Client: How does an antibody grip a surface where small hydrophobic patches alternate with exposed backbone and acidic side chains? The target is a bacterial RAMA domain-containing protein.

Its sequence is: MGYIEIADVTLQMIIDAGIILPGTSVYNSVDENIVGVLNEDGSITLDINGQLKNFPYPSGAARAIVNLSVNGWIFWKIKENNLFNTLKHYKDLYLKLNPLKNKI

The starting antibody Fv is: VH: QVQLVQSGAEVKKPGASVKVSCKASGYTFTGYFIEWVRQAPRQGLEWMGEIHPRIGLRRLNQKFKDRVTMTRDTSTSTVYMELSSLRSEDTAVYYCARNEISIGFDYWGQGTLVTVSS VL: DIVMTQTPLSLSVTPGQPASISCRSSQSLESLIGTSYLYWYLHKPGQPPQLLIYEVSIRASGVPDRFSGSGSGTDFTLKISRVEAEDVGVYYCMQGRKWPYTFGGGTKVEIK

Backbone model:
């Protein structure tokens, strides 16, 4: 089994590919009352204590909730067809459809 | 049943503001963006912007950014669109609609006619 | 902004005959997974707009199977296999790929 190395895959790249639409709600994997909104540039907007705050990366947004270093690609889910998939699922789909070996 | 009910028609003078309400029922209000779309006489549909009812995040068409304000009240399941500095060109029917991302604007309010005349 | 261009501006159709409406986008609406974010709405006289078709070809709930959508990339078509009196109105395509969401100019369908 080979590892395909790609430079950091961002939420913006996944959105630009049309795999996730901007404006999509993202939910915590454990507590679905924790919700953010995905922006066009791949950032996540949360309501923190009554104020909107914008986080460039999924892990930074997750840290704002739990005050711990966590994997934001697993922490956040998207609801699709009554199923929840982690952001990692969409990253993996992007990598499957855009393998680095064809570009490098 | 999903329903969006808008406030009634309004007549305004140039330079005034108008605030249109959109009350939602029959679904989880905080789970869907509310969109605002208008149609001027003899013209097509024009997207004005949207608001996320849970977090209050707004996205506005740049054409209206300085003149439109969108707010919500989760206790009454109501969103509001306020358009300021009205001109005769703002005469239109204003619609709210629910957006289920990827599926589109699946339920619409009945529309609110705003007439701007001196 | 993505410009949406519809043709024709109007159609006058004999009841029971087919109708075809074209929509063209200034940019591709296609995702890497092959879906396109193209929608069709019908605005009947005296009613708010209603969603007919999403993702190019998927009929919204309650929409009769005489309505069908097709196309990809930048070129899209709505077909009505047999136009009925209740189908009268203005048809709009819309793109949902990028903000701002934009509509086509509309196609008025009438019965002659």
């Amino acid at each position: 089994m080979g590892y395909i190395e790609i430079a950091d895959v961002t939420l913006q790249m996944i959105i630009d590919a049309g795999i996730i639409l901007p404006g999509t709600s993202v939910y915590n994997s454990v507590d679905e009352n924790i919700v953010g909104v995905l922006n066009e540039d791949g950032s996540i907007t949360l309501d923190i204590n009554g104020q909107l705050k914008n986080f460039p990366y999924p892990s930074g947004a997750a840290r704002a909730i739990v005050n711990l270093s966590v994997n934001g690609w697993i922490f956040w889910k998207i609801k699709e067809n009554n199923l929840f998939n982690t952001l990692k699922h969409y990253k993996d789909l992007y990598l499957k459809l855009n393998p680095l070996k064809n570009k490098i | 049943q999903v329903q969006l009910v808008q406030s009634g028609a309004e007549v305004k003078k140039p330079g005034a503001s108008v605030k249109v309400s959109c009350k939602a029922s029959g679904y989880t209000f905080t789970g869907y963006f509310i969109e605002w779309v208008r149609q001027a006489p003899r013209q097509g549909l024009e997207w004005m912007g949207e608001i996320h009812p849970r977090i209050g995040l707004r996205r506005l068409n740049q054409k209206f950014k300085d003149r439109v304000t969108m707010t919500r009240d989760t206790s009454t399941s109501t969103v509001y669109m306020e358009l300021s500095s009205l001109r005769s060109e703002d005469t239109a029917v204003y619609y709210c609609a629910r957006n289920e991302i990827s599926i589109g604007f699946d339920y619409w309010g009945q529309g609110t006619l705003v007439t701007v005349s001196s | 902004d993505i410009v949406m261009t519809q043709t024709p501006l109007s159609l006058s159709v004999t009841p029971g005959q087919p109708a075809s409406i074209s929509c063209r986008s200034s940019q591709s609406l296609e995702s890497l997974i092959g879906t396109s974010y193209l929608y069709w709405y019908l605005h009947k006289p005296g009613q708010p707009p209603q969603l007919l078709i999403y993702e190019v070809s998927i009929r919204a709930s309650g929409v009769p199977d005489r309505f069908s959508g097709s196309g990809s990339g930048t070129d899209f078509t709505l077909k009505i296999s047999r136009v009925e009196a209740e189908d009268v109105g203005v048809y709009y395509c819309m793109q949902g790929r990028k903000w701002p969401y934009t509509f086509g100019g509309g196609t008025k369908v009438e019965i002659k």

Consultant: It has to cover nonpolar atoms while giving any polar groups it buries a partner. Everything I say about structures and binding comes from computational prediction rather than measurement. HC and LC mark the antibody's heavy and light chains, each numbered sequentially; residues without those labels belong to the target.

Client: Would LC Tyr101Phe compromise the hold of the starting design, our reference?

Consultant: Yes, probably severely. LC Tyr101 only grazes target Pro22, yet without its hydroxyl no reliable binding pose emerges. That slight contact doesn't explain the loss. The reference stands.

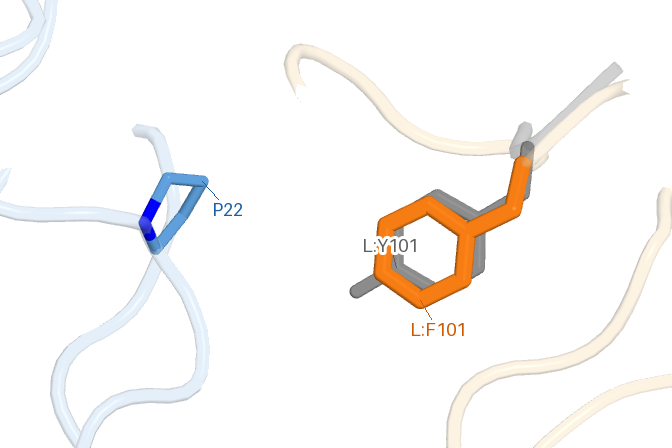
LC Tyr101Phe beside target Pro22, with the old side chain gray, the new one orange and the target blue. The close-ups each come from a single predicted structure, whose polar contacts are dashed; only those that persist from model to model count as bonds in the text.

Client: What impact does LC Ser31Asp have on binding strength?

Consultant: Predicted strength drops sharply, so serine stays. LC Ser31 rests against target Gly18, whereas the variant has no dependable placement. A carboxylate may be hard to accommodate so near the target's backbone.

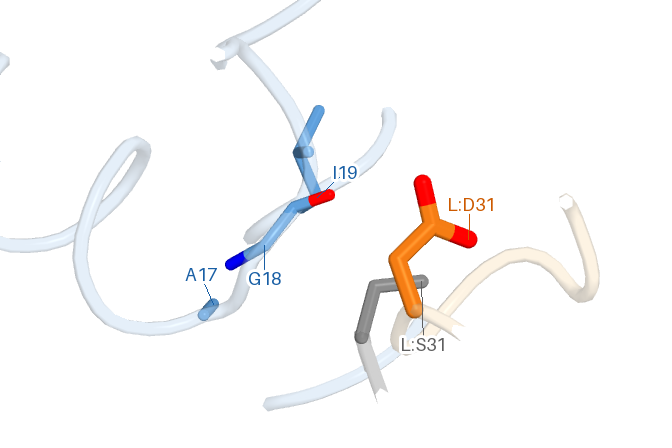
LC Ser31Asp with target Ala17, Gly18 and Ile19.

Client: Is LC Trp99Tyr worse at binding than the reference?

Consultant: No, it is predicted to be far better, and becomes the reference. In the third LC loop, tryptophan covers target Pro22, Gly23 and Glu40; tyrosine keeps Pro22 and Glu40. Meanwhile HC Ile55 reaches target Thr45, and HC Arg59 gains a hydrogen bond to the backbone of Leu38. The smaller ring may let the HC settle closer.

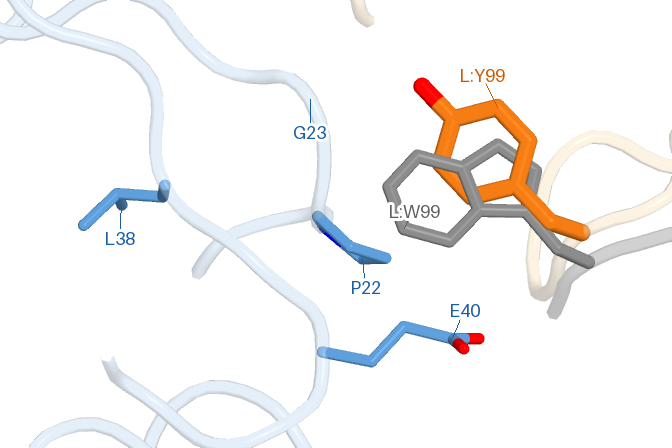
LC Trp99Tyr with target Pro22, Gly23, Leu38 and Glu40.

Client: Would LC Leu32Met together with LC Tyr37Leu loosen the hold?

Consultant: Yes, a large loss is expected, and neither is kept. LC Leu32 makes a backbone-to-backbone hydrogen bond with target Ala17 and nestles among Ile19, Tyr94, Leu97 and Asn98. LC Tyr37 bonds to the backbone of Gly18 and touches Leu21. The variant finds no convincing pose. Leucine cannot supply tyrosine's hydrogen bond, but either replacement could be responsible.

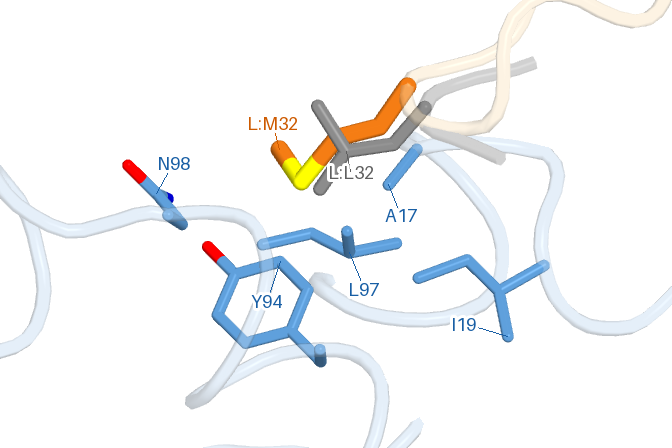
LC Leu32Met with target Ala17, Ile19, Tyr94, Leu97 and Asn98.

Client: How do HC Arg54Lys and LC Glu30Leu together affect binding?

Consultant: Computed strength is about the same, and the reference holds. Arginine at HC 54 bonds to the backbone of target Asn33 and leans on Val35; lysine touches both without that bond. LC 30 makes no lasting target contact with either side chain.

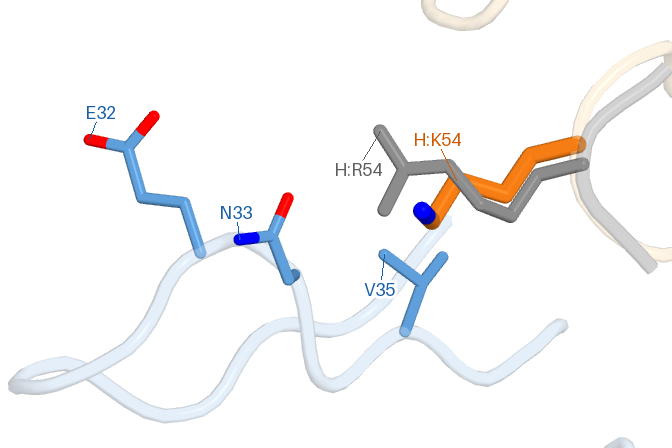
HC Arg54Lys with target Glu32, Asn33 and Val35.

Client: Is a variant combining HC His52Phe and HC Arg54Lys a worse binder?

Consultant: Yes, far worse in prediction, so it is dropped. HC His52 hydrogen-bonds to target Ser25 and lies against Val37, while the variant cannot be placed with confidence. Since lysine is tolerated in the previous round, suspicion falls on phenylalanine, which is bulkier and cannot make that bond.

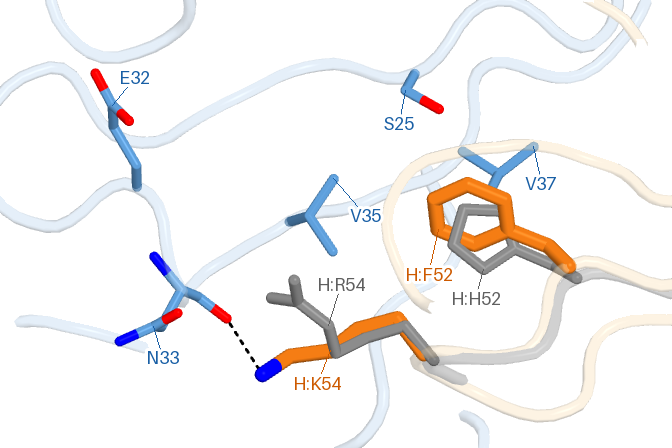
HC His52Phe and HC Arg54Lys with target Ser25, Asn33, Val35 and Val37.

Client: Would HC Arg54Lys alone compromise the hold?

Consultant: Unlikely; the modelled hold stays about level, and the reference is unchanged. Lysine retains the contact with target Val35 but loses the Asn33 bond, which therefore seems dispensable. That strengthens the case against HC His52Phe.

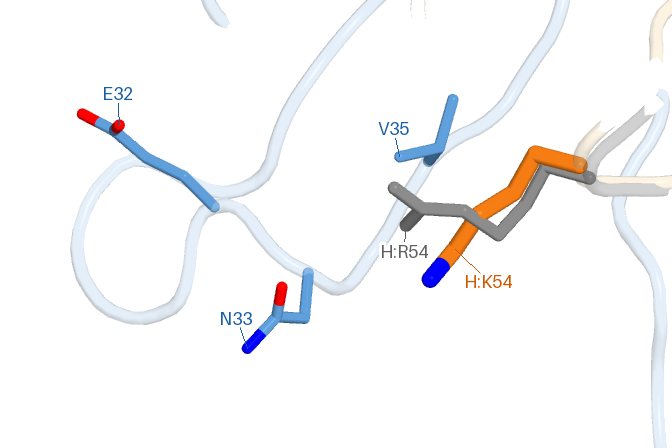
HC Arg54Lys beside target Glu32, Asn33 and Val35.

Client: What does HC Arg59Ile do to binding strength?

Consultant: Predicted strength decreases, so arginine stays. From the second HC loop, it hydrogen-bonds to target Asn39 and the backbone of Leu38. Isoleucine, short and nonpolar, makes no stable contact. HC Ile55 also loses target Thr45, and HC Ile101 loses Gly23, suggesting that arginine steadies the wider interface.

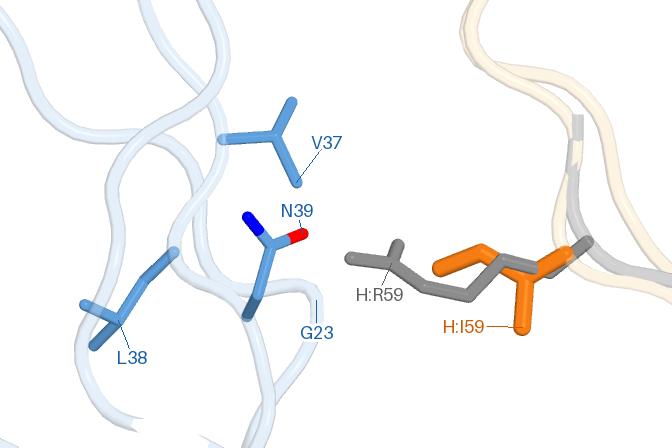
HC Arg59Ile with target Gly23, Val37, Leu38 and Asn39.

Client: Does HC Arg54Lys with HC Ser102Tyr bind worse than the reference?

Consultant: No, it is predicted to bind better, and both replacements enter the reference. In the third HC loop, serine only brushes target Leu21. Tyrosine bonds to that residue's backbone and lies against both Leu21 and Glu80. Lysine here preserves arginine's contacts and is neutral alone, so tyrosine probably supplies the gain. This comes despite LC Leu32 losing target Asn98 and LC Ile33 losing Leu93.

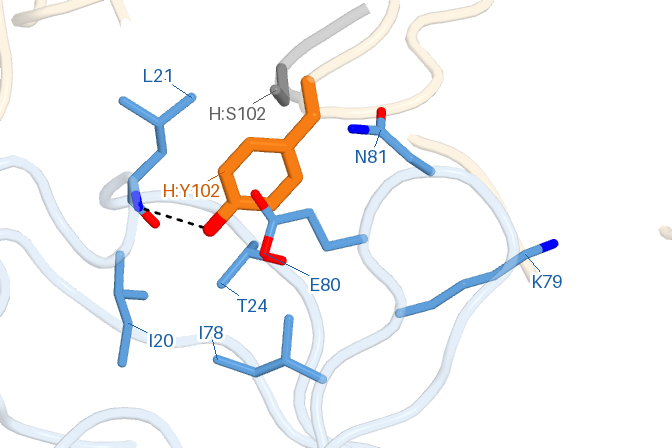
HC Ser102Tyr with nearby target residues, including Leu21, Thr24 and Glu80.

Client: Would HC Gly56Leu weaken the grip?

Consultant: Yes, the predicted grip is much weaker, and glycine remains. Both residues only skim target Leu52, but the replacement costs neighbouring HC Leu57 its contacts with target Thr45 and Leu52. The loop may need a backbone shape that glycine adopts most easily.

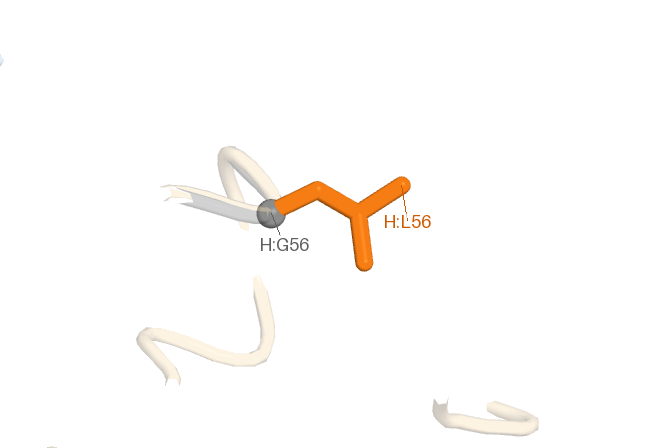
HC Gly56Leu, with no target residue near enough to be drawn.

Client: And the impact of HC Gly56Trp?

Consultant: Computed binding falls steeply, leaving the reference as it is. Tryptophan also scarcely reaches target Leu52, and HC Leu57 loses the same contacts. Two different side chains causing the same damage suggests a constraint of loop geometry or space.

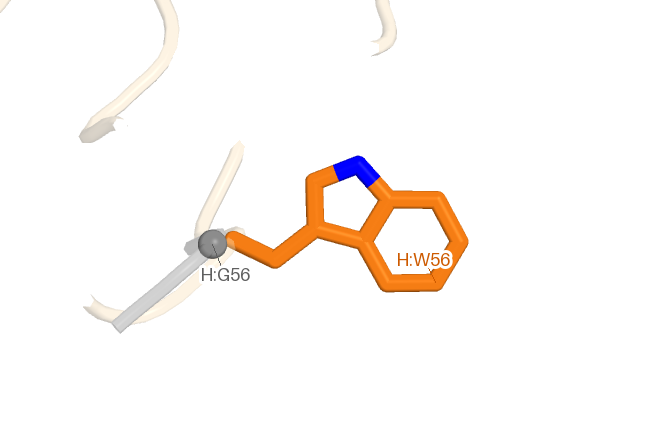
HC Gly56Trp, with no target residue within drawing range.

Client: Is HC Phe33Pro worse at binding?

Consultant: No, it is modelled as better and joins the reference. In the first HC loop, phenylalanine covers target Gly23 and Val37, while proline hardly reaches Gly23. However, HC Tyr102 now touches and hydrogen-bonds to target Thr24, which HC Ile101 releases. Removing the bulky aromatic ring may allow that rearrangement.

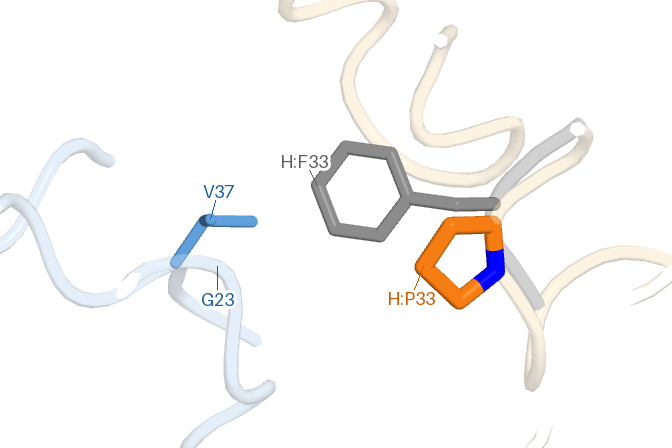
HC Phe33Pro with target Gly23 and Val37.

Client: Would LC Leu32Phe plus LC Tyr99Asp compromise the hold?

Consultant: Yes, a weaker hold is expected, and neither carries forward. Phenylalanine keeps most of leucine's contacts, including the backbone bond to target Ala17, but loses Ile19. Aspartate gives up tyrosine's contacts with target Pro22, Gly23 and Glu40, and puts a negative charge near Glu40. HC Arg59 also loses its hydrogen bonds. Repulsion is a plausible cause, though this round doesn't separate the replacements.

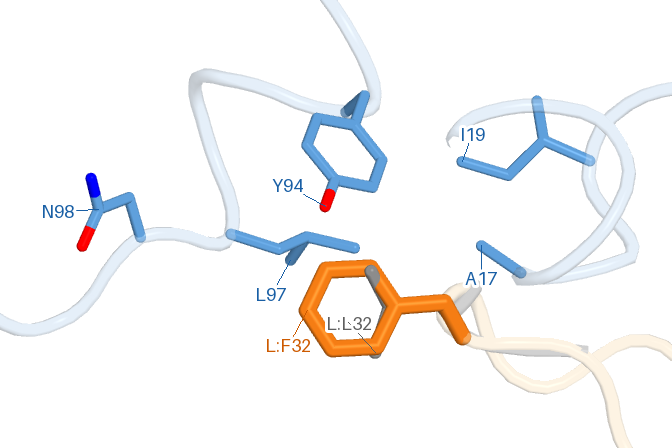
LC Leu32Phe with target Ala17, Ile19, Tyr94, Leu97 and Asn98.

Client: How does LC Tyr99His change binding strength?

Consultant: Predicted strength decreases, so tyrosine stays. Histidine only grazes target Pro22, Gly23 and Glu40, where tyrosine sits snugly. HC Ile101 loses Gly23, and HC Tyr102 no longer lies against Thr24. Histidine may be too small or polar here, and tryptophan too large.

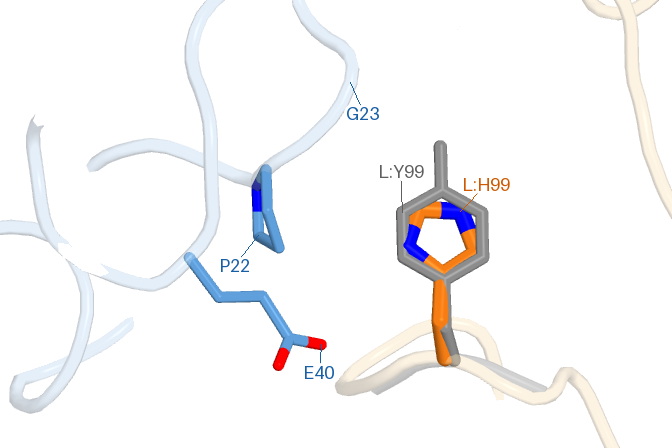
LC Tyr99His with target Pro22, Gly23 and Glu40.

Client: Is HC Gly31Arg with HC Tyr32Phe worse than the reference?

Consultant: No, it is predicted to be roughly equivalent, and isn't adopted. Glycine brushes target Tyr27, whereas arginine forms a salt bridge with target Glu32 but approaches positive Lys79, so the effects may cancel. Phenylalanine loses tyrosine's faint touch on Lys79, and LC Ile33 regains target Leu93.

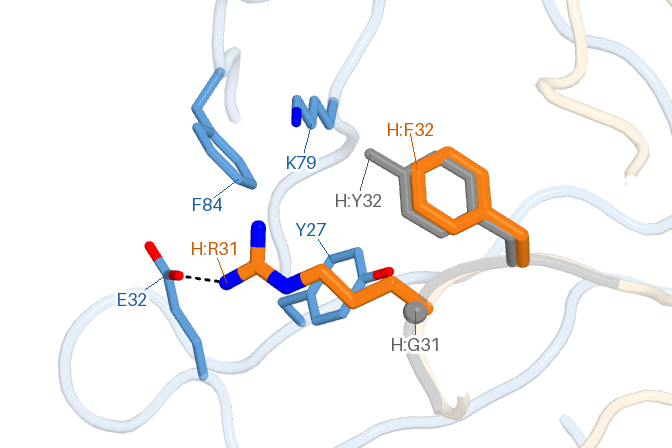
HC Gly31Arg and HC Tyr32Phe with target Tyr27, Glu32, Lys79 and Phe84.

Client: Would LC Ile58Lys loosen the hold?

Consultant: Unlikely; the computed hold is about the same, and the reference stands. Neither side chain at this position in the second LC loop steadily engages the target.

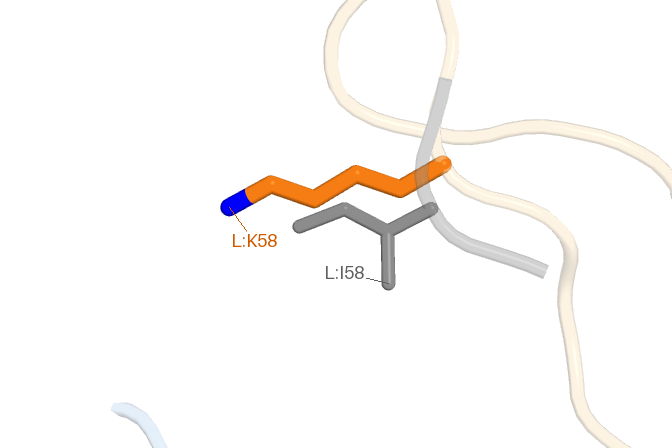
LC Ile58Lys, with no target residue close enough to show.

Client: Which design comes out best overall?

Consultant: The one carrying LC Trp99Tyr, HC Phe33Pro, HC Arg54Lys and HC Ser102Tyr. It is predicted to bind far better than the start, with a confidently modelled interface.

Its sequence is: VH: QVQLVQSGAEVKKPGASVKVSCKASGYTFTGYPIEWVRQAPRQGLEWMGEIHPKIGLRRLNQKFKDRVTMTRDTSTSTVYMELSSLRSEDTAVYYCARNEIYIGFDYWGQGTLVTVSS VL: DIVMTQTPLSLSVTPGQPASISCRSSQSLESLIGTSYLYWYLHKPGQPPQLLIYEVSIRASGVPDRFSGSGSGTDFTLKISRVEAEDVGVYYCMQGRKYPYTFGGGTKVEIK

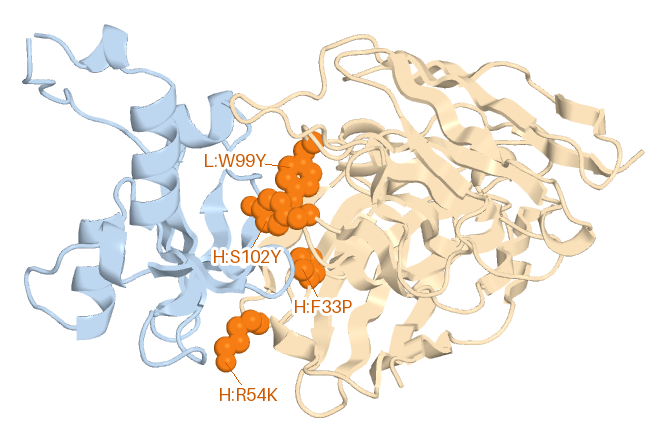
The whole final complex, with the target pale blue, the binder pale orange and side chains that differ from the start as orange spheres.

Client: So what does this target want from a binder?

Consultant: The predictions favor hydrogen bonds to its exposed backbone, surrounded by well-fitted nonpolar contacts. LC Arg97, LC Leu32 and LC Tyr37 bond to target Asp16, Ala17 and Gly18 respectively, while HC Tyr102 and HC Arg59 reach Leu21 and Leu38. HC His52 provides a polar partner for Ser25. Aliphatic side chains suit the hydrophobic patches: HC Ile55 and HC Leu57 over target Val37 and Leu52, and LC Leu32 and LC Ile33 over Ile19 and Leu97.

They also favor tyrosine at LC 99 and LC 101, serine at LC 31, glycine at HC 56 and proline over phenylalanine at HC 33, with either arginine or lysine at HC 54. They argue against bulk at HC 56, against nonpolar replacements at HC 59 and probably HC 52, and against acidic side chains near target Gly18 and probably Glu40.